# Mutating a minibinder against an SGNH hydrolase-type esterase

The target is an SGNH hydrolase-type esterase domain-containing protein from Actinomycetota.

Target sequence: MRNFVALGDSITVGMGDPLPDGGWRGWAALLAPAVGLELHNFAVSGALCADVEREQLPRALELRPDLAAVVVGVNDTLRRSFDVSRIGAALAHSVGALSAAGATVLTMRLPDPGLMLRLPAALARPLSRRIQAVNAVADAVAVRFGTVHLDVARHPETYDRRMWSVDRLHPSERGHRLVAHEYATMLGVPPPTREPSSAAPTRRAQLGWMATKGTRWVVDRSRDLVPYLVGMAAAEWWYGARGVRYRLEAAADRETAVALSELVAPAEGASGSGAAPSGLRSVATREDGADSAAKRADGAVRLGPWPDPMDAHLTSFDRLR

Starting binder sequence: MLYNPDMSEEERKEFFIVMFAVVGGDEEILQEYWKRKGMNKAEQEFHILMMHIHYFEFMKDYI

In silico complex, binder last:
């Protein structure tokens, strides 16, 4: 039996795409038949990059997978423990180990929480800086290990409300089908349909769900993020009011540069043509420069054919819709 | 405005409906709520920020 192992968080659990029997389907389950592999989904809602590395990766490796997915990092942006160097190291280890075991590895450039949720600028800016840092190290890991790297952050449909479930955080069935379709296309297999099998919930159903589920969940949850996120917003406001927001941006850039330097393997000089595979697998890393994504890399490494990012930059952050 | 675990069931339902309306930009629900509560623009802006913060708190293990 040939195996597809999926690692990550709630996106990969399939939350937002319910099955009639109460379980979750999601993009990984939609993809598995298209690639003809048996899915083993190790993803856990709320997982951080370190949780994937520590708790999911060892179990996934035991299955000697032919295809693996590592999609994680959004949860890291919300935590006091955020450290882009540690995130980069965990991603590199997880992706690298799966690649070394012979798997083709799927990775993702993650959507911006501020654009998904239309956050006020005081939260949107710091979370955007964090997700940009995560995506920078994810991109670098994808290049280093030749992953099939899907750019959800820049997909024009990502920020359409229909791609998101009633909780506004998890992809809807339509969103999950988009992801499965894009990965199948990048893998060179016939993609599953993008058309949802169920009608989208009505506004009344969405509100009923929110009232019912929110009441039950809140009773059981710890409350440690409110003071942290208030502090994050206050700091962003304070630096902005003092005209020194650029210091927050510079600190984030420096932390990202350090993390990237820790991921870089030495490259040979003139063998840039020799160390870089024939240049054409490197073509997938030239997202600009008038070239297309790599199309016949022997490792099936591809960057998505996605257009430039949706330009809701900052205007969405400052508006209530 | 802020979540209080001692809220009545009706207060909790309203809190979550309003929180998700903020996150989703449901202007009709929000304008009705802000008018009923007598919130000025500064209070509305603060309300929007705090509802997003509560949203992340409640959804942190759901992402």
């Amino acid at each position: 039996m040939r195996n597809f192992v999926a690692l990550g968080d709630s996106i990969t659990v399939g939350m937002g795409d319910p099955l009639p029997d109460g379980g979750w389907r999601g993009w990984a389950a939609l993809l598995a038949p298209a690639v003809g592999l048996e899915l083993h989904n190790f993803a856990v809602s709320g997982a951080l990059c370190a949780d994937v590395e520590r708790e999911q990766l060892p179990r996934a490796l035991e299955l000697r997978p032919d295809l693996a997915a590592v999609v994680v990092g959004v949860n890291d942006t919300l935590r006091r423990s955020f450290d882009v160097s540690r995130i980069g190291a965990a991603l590199a280890h997880s992706v690298g180990a799966l690649s070394a075991a012979g798997a083709t590895v799927l990775t993702m450039r993650l959507p911006d929480p501020g654009l998904m949720l239309r956050l006020p600028a005081a939260l949107a800016r710091p979370l955007s800086r964090r997700i940009q840092a995560v995506n920078a190290v994810a991109d670098a890991v994808a290049v280093r290990f030749g992953t099939v790297h899907l750019d959800v952050a820049r997909h024009p449909e990502t920020y359409d409300r229909r791609m998101w479930s009633v909780d506004r955080l998890h992809p809807s069935e339509r969103g999950h089908r988009l992801v499965a379709h894009e990965y199948a296309t990048m893998l060179g297999v016939p993609p599953p349909t993008r058309e949802p099998s169920s009608a989208a919930p009505t506004r009344r159903a969405q509100l009923g769900w929110m009232a019912t589920k929110g009441t039950r969940w809140v009773v059981d949850r710890s409350r440690d993020l409110v003071p942290y996120l208030v502090g994050m917003a206050a700091a962003e406001w304070w630096y902005g009011a003092r005209g020194v927001r650029y210091r927050l941006e510079a600190a984030a850039d420096r932390e990202t540069a350090v993390a990237l330097s820790e991921l870089v393997a030495p490259a040979e000089g003139a063998s840039g043509s020799g160390a870089a595979p024939s240049g054409l697998r490197s073509v997938a890393t030239r997202e600009d420069g008038a070239d297309s994504a790599a199309k016949r890399a022997d490792g099936a490494v591809r960057l998505g054919p996605w257009p430039d990012p949706m330009d809701a930059h900052l205007t969405s952050f400052d508006r209530l819709r | 405005m802020l979540y209080n675990p001692d809220m009545s069931e009706e207060e909790r339902k309203e809190f979550f409906i309003v929180m998700f309306a903020v996150v989703g930009g449901d202007e009709e629900i929000l304008q009705e709520y802000w008018k009923r509560k007598g919130m000025n623009k500064a209070e509305q802006e603060f309300h929007i920020l705090m509802m997003h913060i509560h949203y992340f708190e409640f959804m942190k293990d759901y992402i």

Nothing here is measured in a lab: the structures are computed, and each effect is judged from the predicted interface.

## Round 1: Val22Trp and Trp34Leu

Q: What happens when the binder gains a tryptophan in helix 1 and loses one in helix 2?

A: Predicted affinity decreases, so the starting design remains the parent sequence. Neither original residue touches the target steadily. Trp22 reaches target Phe317 and the Arg118 backbone, but binder Glu28 loses its salt bridge to target Arg203. Losses elsewhere may outweigh the new contacts.

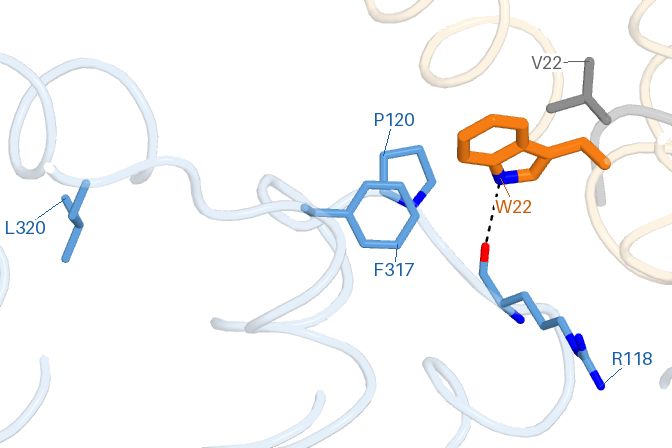
Val22Trp near target Arg118 and Phe317, with the old side chain gray, the new one orange and target residues blue. Throughout, dashed lines are the polar contacts of just the one model drawn; a bond that most other predictions lack is treated as absent in the text.

## Round 2: Ile53Met and Lys60Thr

Q: How does helix 3 respond to Ile53Met with Lys60Thr?

A: The pair is expected to hurt and is dropped. Met53 keeps isoleucine's hydrophobic partners except target Val226. Thr60 rests against target Arg79 but lacks lysine's salt bridge to Asp224 and hydrogen bonds to Ser222. Either mutation could be responsible.

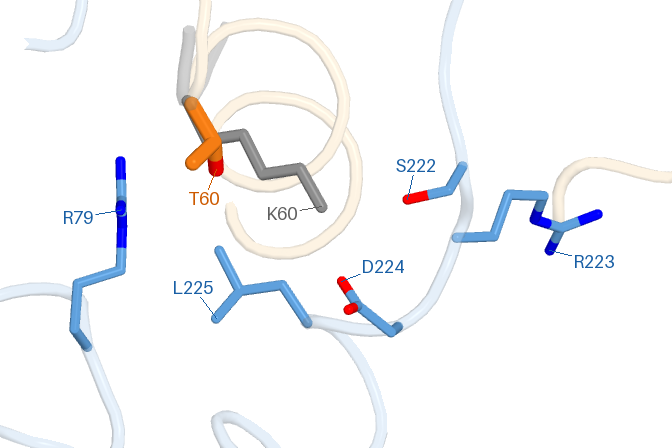
Lys60Thr beside target Arg79, Ser222 and Asp224.

## Round 3: Phe56Trp and Glu57Thr

Q: What if helix 3 takes Phe56Trp and Glu57Thr?

A: Predicted affinity decreases sharply, and the parent sequence stays. Phe56 sits among target leucines, while Glu57 hydrogen-bonds to the target backbone from Asp224 to Val226. The mutant cannot be placed reliably, so crowding and lost hydrogen bonds are only possible explanations.

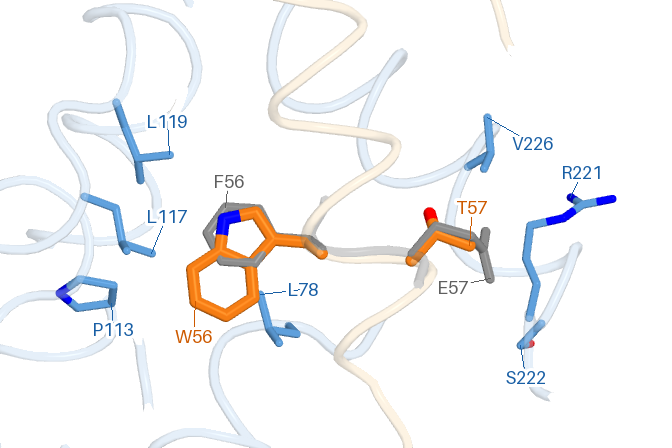
Phe56Trp and Glu57Thr with target Leu78, Leu117, Leu119 and Val226.

## Round 4: Gly24Asp and Leu30Ile

Q: What do Gly24Asp in helix 1 and Leu30Ile in helix 2 do?

A: They are predicted to be neutral and are not kept. Gly24 grazes target Arg168, whereas Asp24 forms salt bridges with it and Arg161. Position 30 makes no lasting contact either way. New charge pairs may only repay the cost of shedding water.

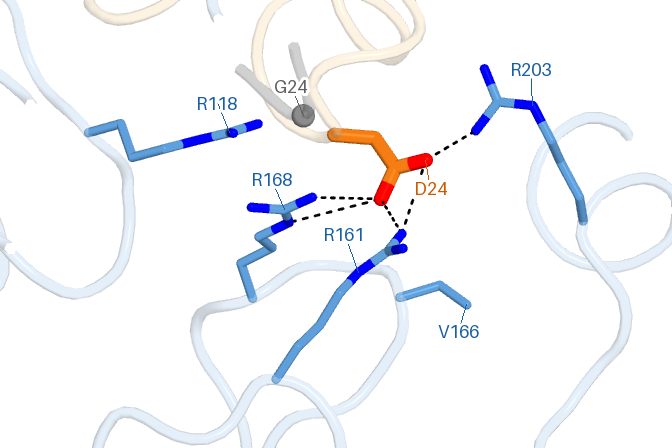
Gly24Asp near target Arg161 and Arg168.

## Round 5: Glu57Met and Asp61Glu

Q: How does the binder fare with Glu57Met in helix 3 and Asp61Glu in the tail?

A: It underperforms badly in silico, and both are discarded. In the parent sequence, Glu57 bonds to target backbone and Asp61 pairs with target Arg221. No dependable mutant pose emerges. Methionine cannot reproduce a carboxylate's hydrogen bonding, though its effect is not isolated.

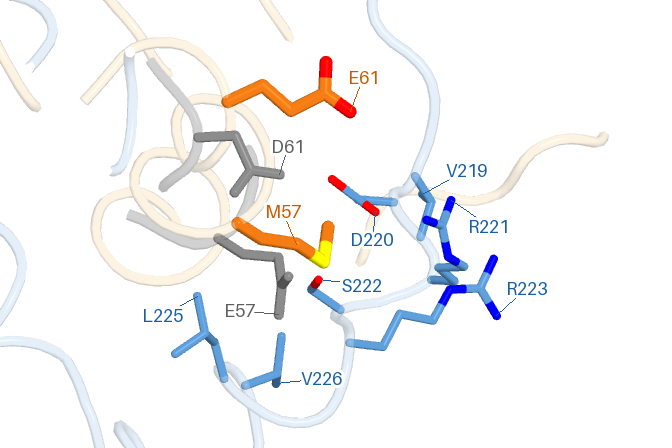
Glu57Met and Asp61Glu with target Arg221, Arg223 and Val226.

## Round 6: Phe20Ser

Q: What follows when Phe20Ser removes an aromatic ring from helix 1?

A: The mutation is expected to enhance affinity and enters the parent sequence. Phe20 lies against target Asp167, Trp209 and Met210; Ser20 meets Leu207 and Met210. The binder shifts, bringing its Tyr55 against target Met210. Perhaps the ring obstructs a more favorable seating.

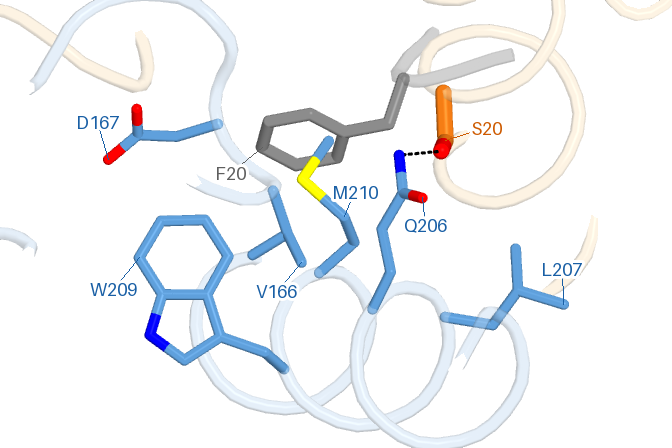
Phe20Ser among target Asp167, Leu207, Trp209 and Met210.

## Round 7: Ile29Leu and Ile63Val

Q: What comes of Ile29Leu in helix 2 and Ile63Val at the C-terminus?

A: Predicted affinity hardly moves, and neither is retained. Leu29 gains only a glancing contact with target Leu207. Val63 preserves the packing on target Asn75 and Leu169 and the hydrogen bonds to Ser10 and Asn75, which use the binder's backbone.

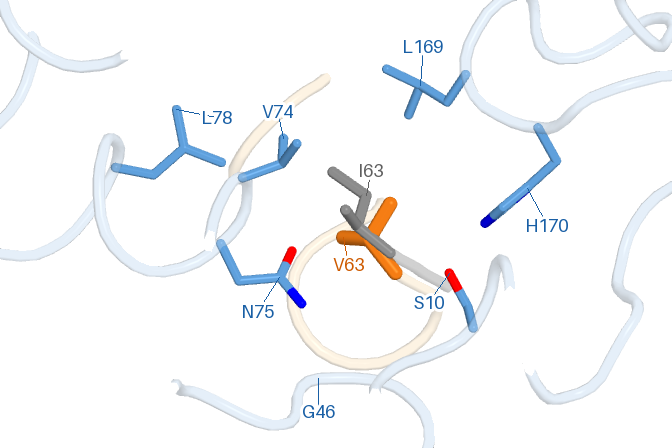
Ile63Val beside target Ser10, Asn75 and Leu169.

## Round 8: Tyr3Phe and Leu49Ile

Q: And Tyr3Phe in the opening loop, with Leu49Ile in helix 3?

A: This pair is predicted to be beneficial, and both carry forward. Lacking the hydroxyl, Phe3 keeps target Val218 and adds Trp217. Ile49 keeps target Pro120 and Leu123 but leaves Ala233. A better hydrophobic fit is plausible at either site.

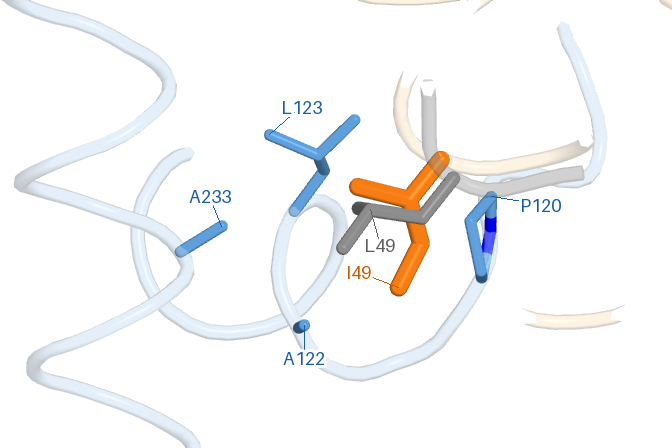
Leu49Ile with target Pro120, Leu123 and Ala233.

## Round 9: Ser20Leu and Phe56Leu

Q: What if leucine replaces both Ser20 and Phe56 in the binder?

A: The result is expected to be neutral, leaving the parent sequence unchanged. Leu20 trades a hydrogen bond to target Gln206 for packing on Leu207. Leu56 retains target Leu78, Leu117 and Leu229 but loses Leu119 and Leu127. Both may be tolerated, or their effects may cancel.

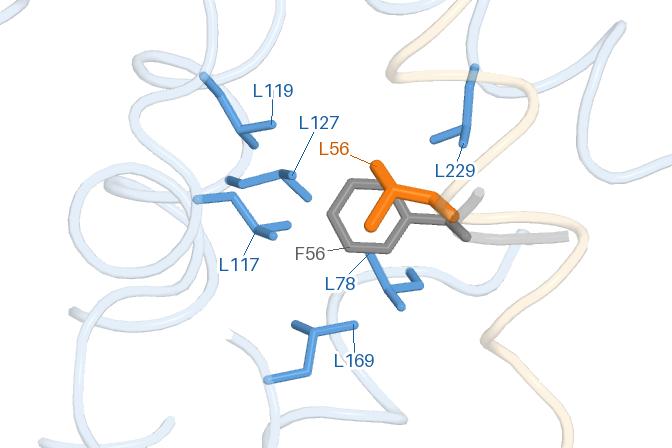
Phe56Leu among target Leu78, Leu117, Leu119, Leu127 and Leu229.

## Round 10: Ile53Lys

Q: What does a positive charge from Ile53Lys do in helix 3?

A: It is predicted to be strongly deleterious and is rejected. Ile53 nestles among target Leu123, Val226, Leu229 and Val230, and the mutant has no trustworthy placement. Burying a charge in this oily patch is probably costly.

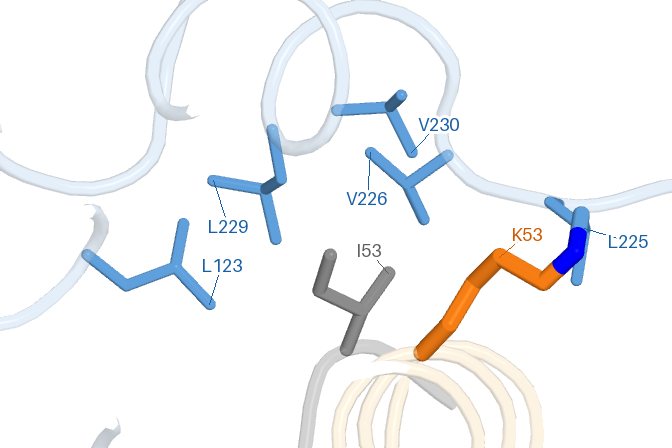
Ile53Lys with target Leu123, Val226, Leu229 and Val230.

## Round 11: Ile17Val and Phe58Asp

Q: How do Ile17Val in helix 1 and Phe58Asp in helix 3 perform?

A: They roughly match the parent sequence in silico and are set aside. Position 17 only brushes the target with either residue. Asp58 gives up the ring's packing on target Trp209, Met210, Lys213 and Trp217, while its backbone bonds to Arg221. The contacts do not explain why this costs so little.

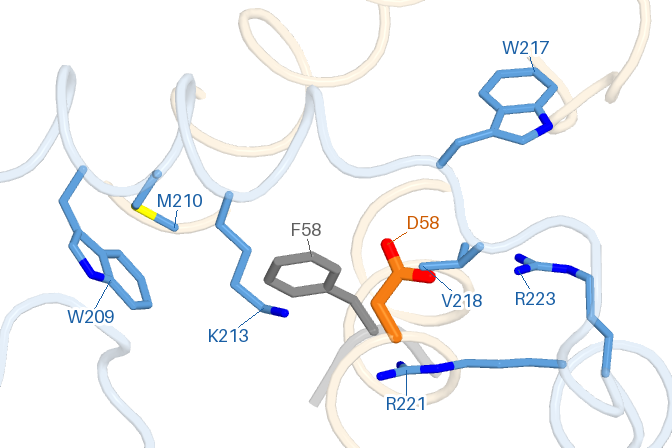
Phe58Asp near target Trp209, Trp217 and Arg221.

## Round 12: Met50Phe and Ile53Met

Q: What about the hydrophobic swaps Met50Phe and Ile53Met in helix 3?

A: They are expected to reduce affinity greatly, so neither stays. Phe50 loosens methionine's contact with target Val230, and Met53 again misses Val226. This patch seems to need shape as well as hydrophobicity, although Ile53Met is not tested alone.

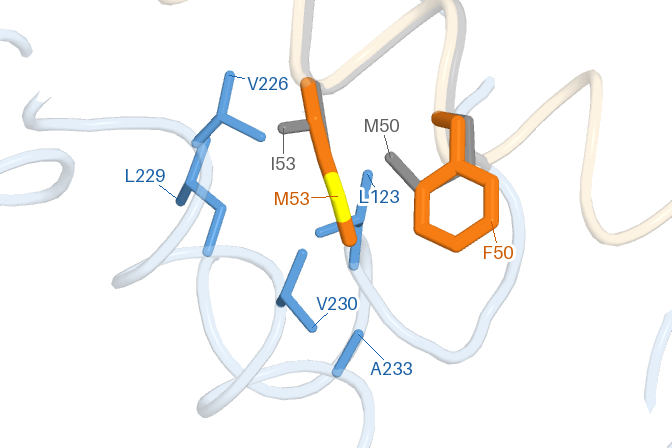
Met50Phe and Ile53Met beside target Leu123, Val226 and Val230.

## Round 13: His52Tyr and Asp61Gln

Q: What results from His52Tyr in helix 3 and Asp61Gln in the tail?

A: Predicted affinity increases, and both join the parent sequence. Tyr52 keeps histidine's contacts with target Leu119 and Pro120, adds packing on Leu117 and hydrogen-bonds to its backbone. Gln61 forfeits the salt bridge to target Arg221, while binder Ile63 gains a backbone bond to target Gly46. The larger ring may contribute, but the credit cannot be divided.

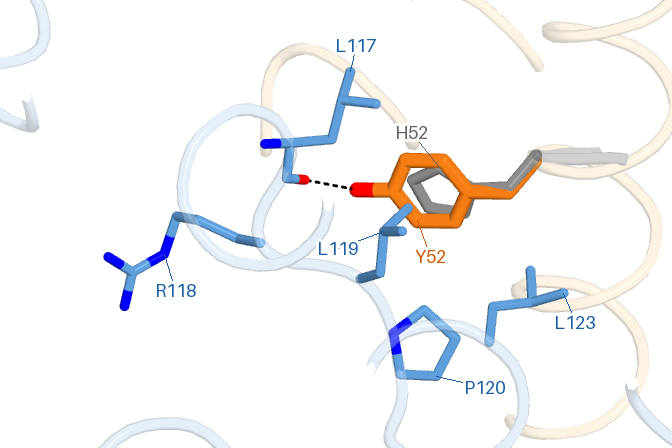
His52Tyr with target Leu117, Leu119 and Pro120.

## Round 14: Phe58Tyr

Q: What does the added hydroxyl of Phe58Tyr change?

A: The mutation is predicted to be neutral and is not adopted. Tyr58 holds target Lys213, Gly214 and Trp217 but releases Trp209 and Met210, again suggesting a tolerant position.

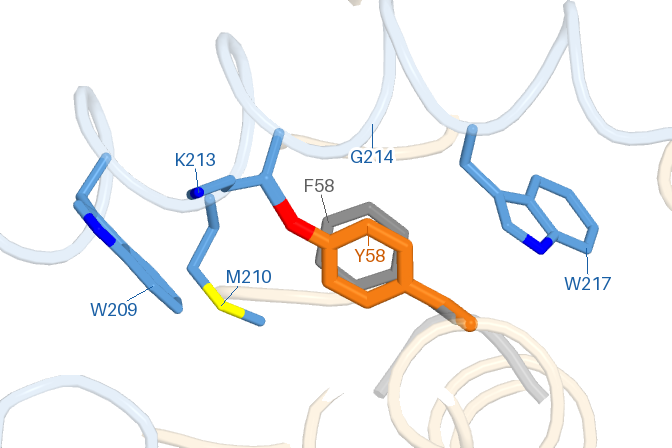
Phe58Tyr near target Lys213, Gly214 and Trp217.

## Round 15: Glu45Trp and Phe58Tyr

Q: What if Glu45Trp, earlier in helix 3, accompanies Phe58Tyr?

A: The combination is expected to hurt considerably and is dropped. Trp45 leaves target Leu320 for Pro307, Asp308 and Pro309. Tyr58 loses target Trp209 and Gly214, and binder Ile49 loses target Leu123. Since Phe58Tyr alone is neutral, Trp45 is the likely cause, by itself or in combination.

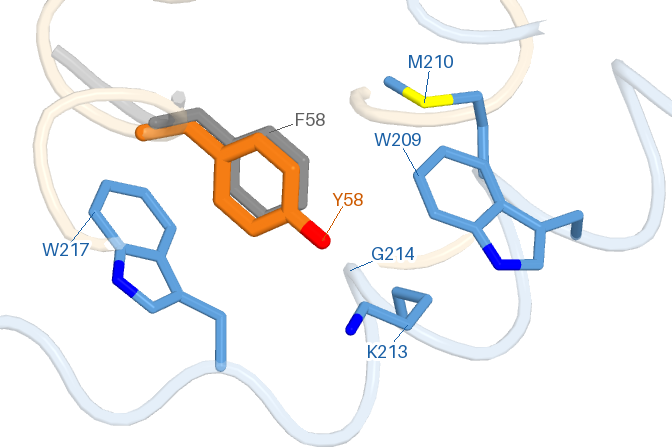
Phe58Tyr with target Met210, Lys213 and Trp217.

## Round 16: Gly24Trp and Tyr62Leu

Q: Where do Gly24Trp in helix 1 and Tyr62Leu in the tail lead?

A: Predicted affinity stays about level, and the parent sequence stands. Unlike glycine, Trp24 spreads across target residues including Arg161, Val166 and Gln206. Leu62 keeps target Met15 and His170 and adds Trp209. Binder Tyr55 and Glu57 lose some contacts, possibly offsetting these gains.

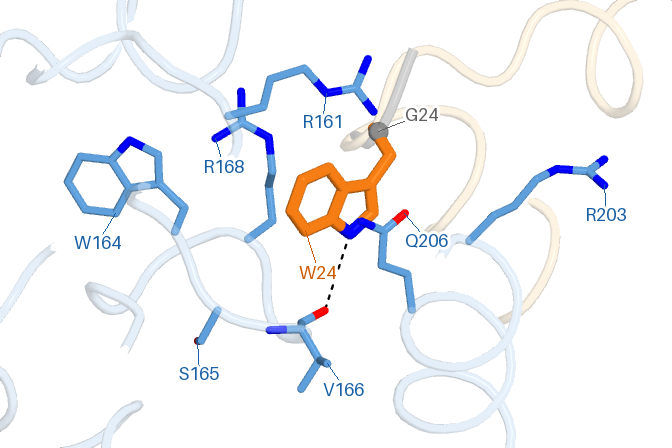
Gly24Trp among target Arg161, Val166, Arg168 and Gln206.

## Round 17: Phe3Ile and Met19Trp

Q: How do Phe3Ile in the opening loop and Met19Trp in helix 1 fare?

A: They underperform by a wide margin in silico and are discarded. Ile3 keeps target Val218 and adds Trp217, while Trp19 firms up a faint contact with Met210. Binder Phe16 and Val23 lose packing on target Trp217 and Arg168, respectively, but the contacts hardly explain so large a drop.

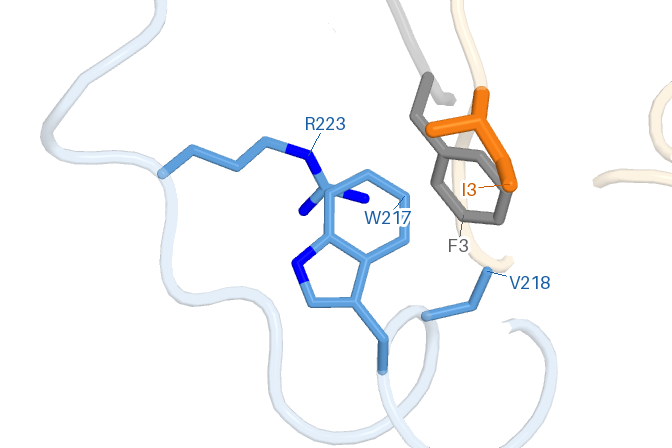
Phe3Ile beside target Trp217 and Val218.

## The final design and what this target wants

The best design comes from round 13 and carries Tyr3Phe, Phe20Ser, Leu49Ile, His52Tyr and Asp61Gln. It far outperforms the start in silico, with a confidently predicted interface.

Final binder sequence: MLFNPDMSEEERKEFFIVMSAVVGGDEEILQEYWKRKGMNKAEQEFHIIMMYIHYFEFMKQYI

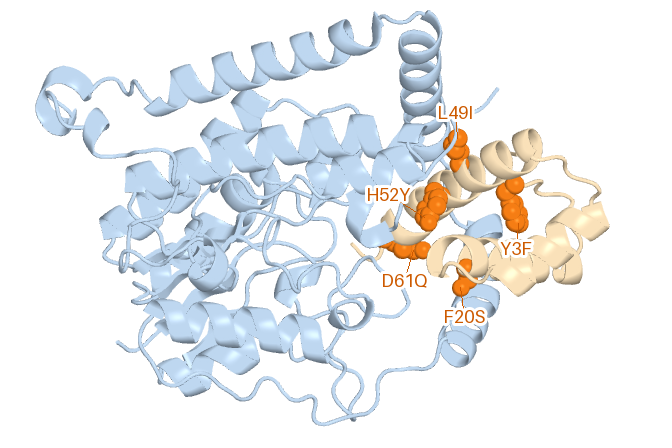
The final complex, with the target pale blue, the binder pale orange and side chains that differ from the start as orange spheres.

The predictions favor an interface carried by binder helix 3. Branched hydrophobic Ile49 and Ile53 fit around target Leu123, Phe56 fills a leucine cluster, and Tyr52 and Tyr55 combine ring packing with hydrogen bonds to target backbone. Beside them, the models favor keeping Glu57 against the target backbone at Asp224 to Val226, and positive Lys60 opposite Asp224.

Elsewhere on the binder, the predictions prefer serine to phenylalanine at position 20 and support keeping aromatic Phe3. Positions 24 and 58 appear permissive, while 62 and 63 accept smaller hydrophobic residues that preserve their backbone hydrogen bonds.

The clearest thing to avoid is lysine at 53. Pairs that put methionine there, replace Glu57, or introduce tryptophan at 19, 22, 45 or 56 also lower predicted affinity. Against this target, a well-fitted helix 3 appears to matter more than extra contacts around its edges.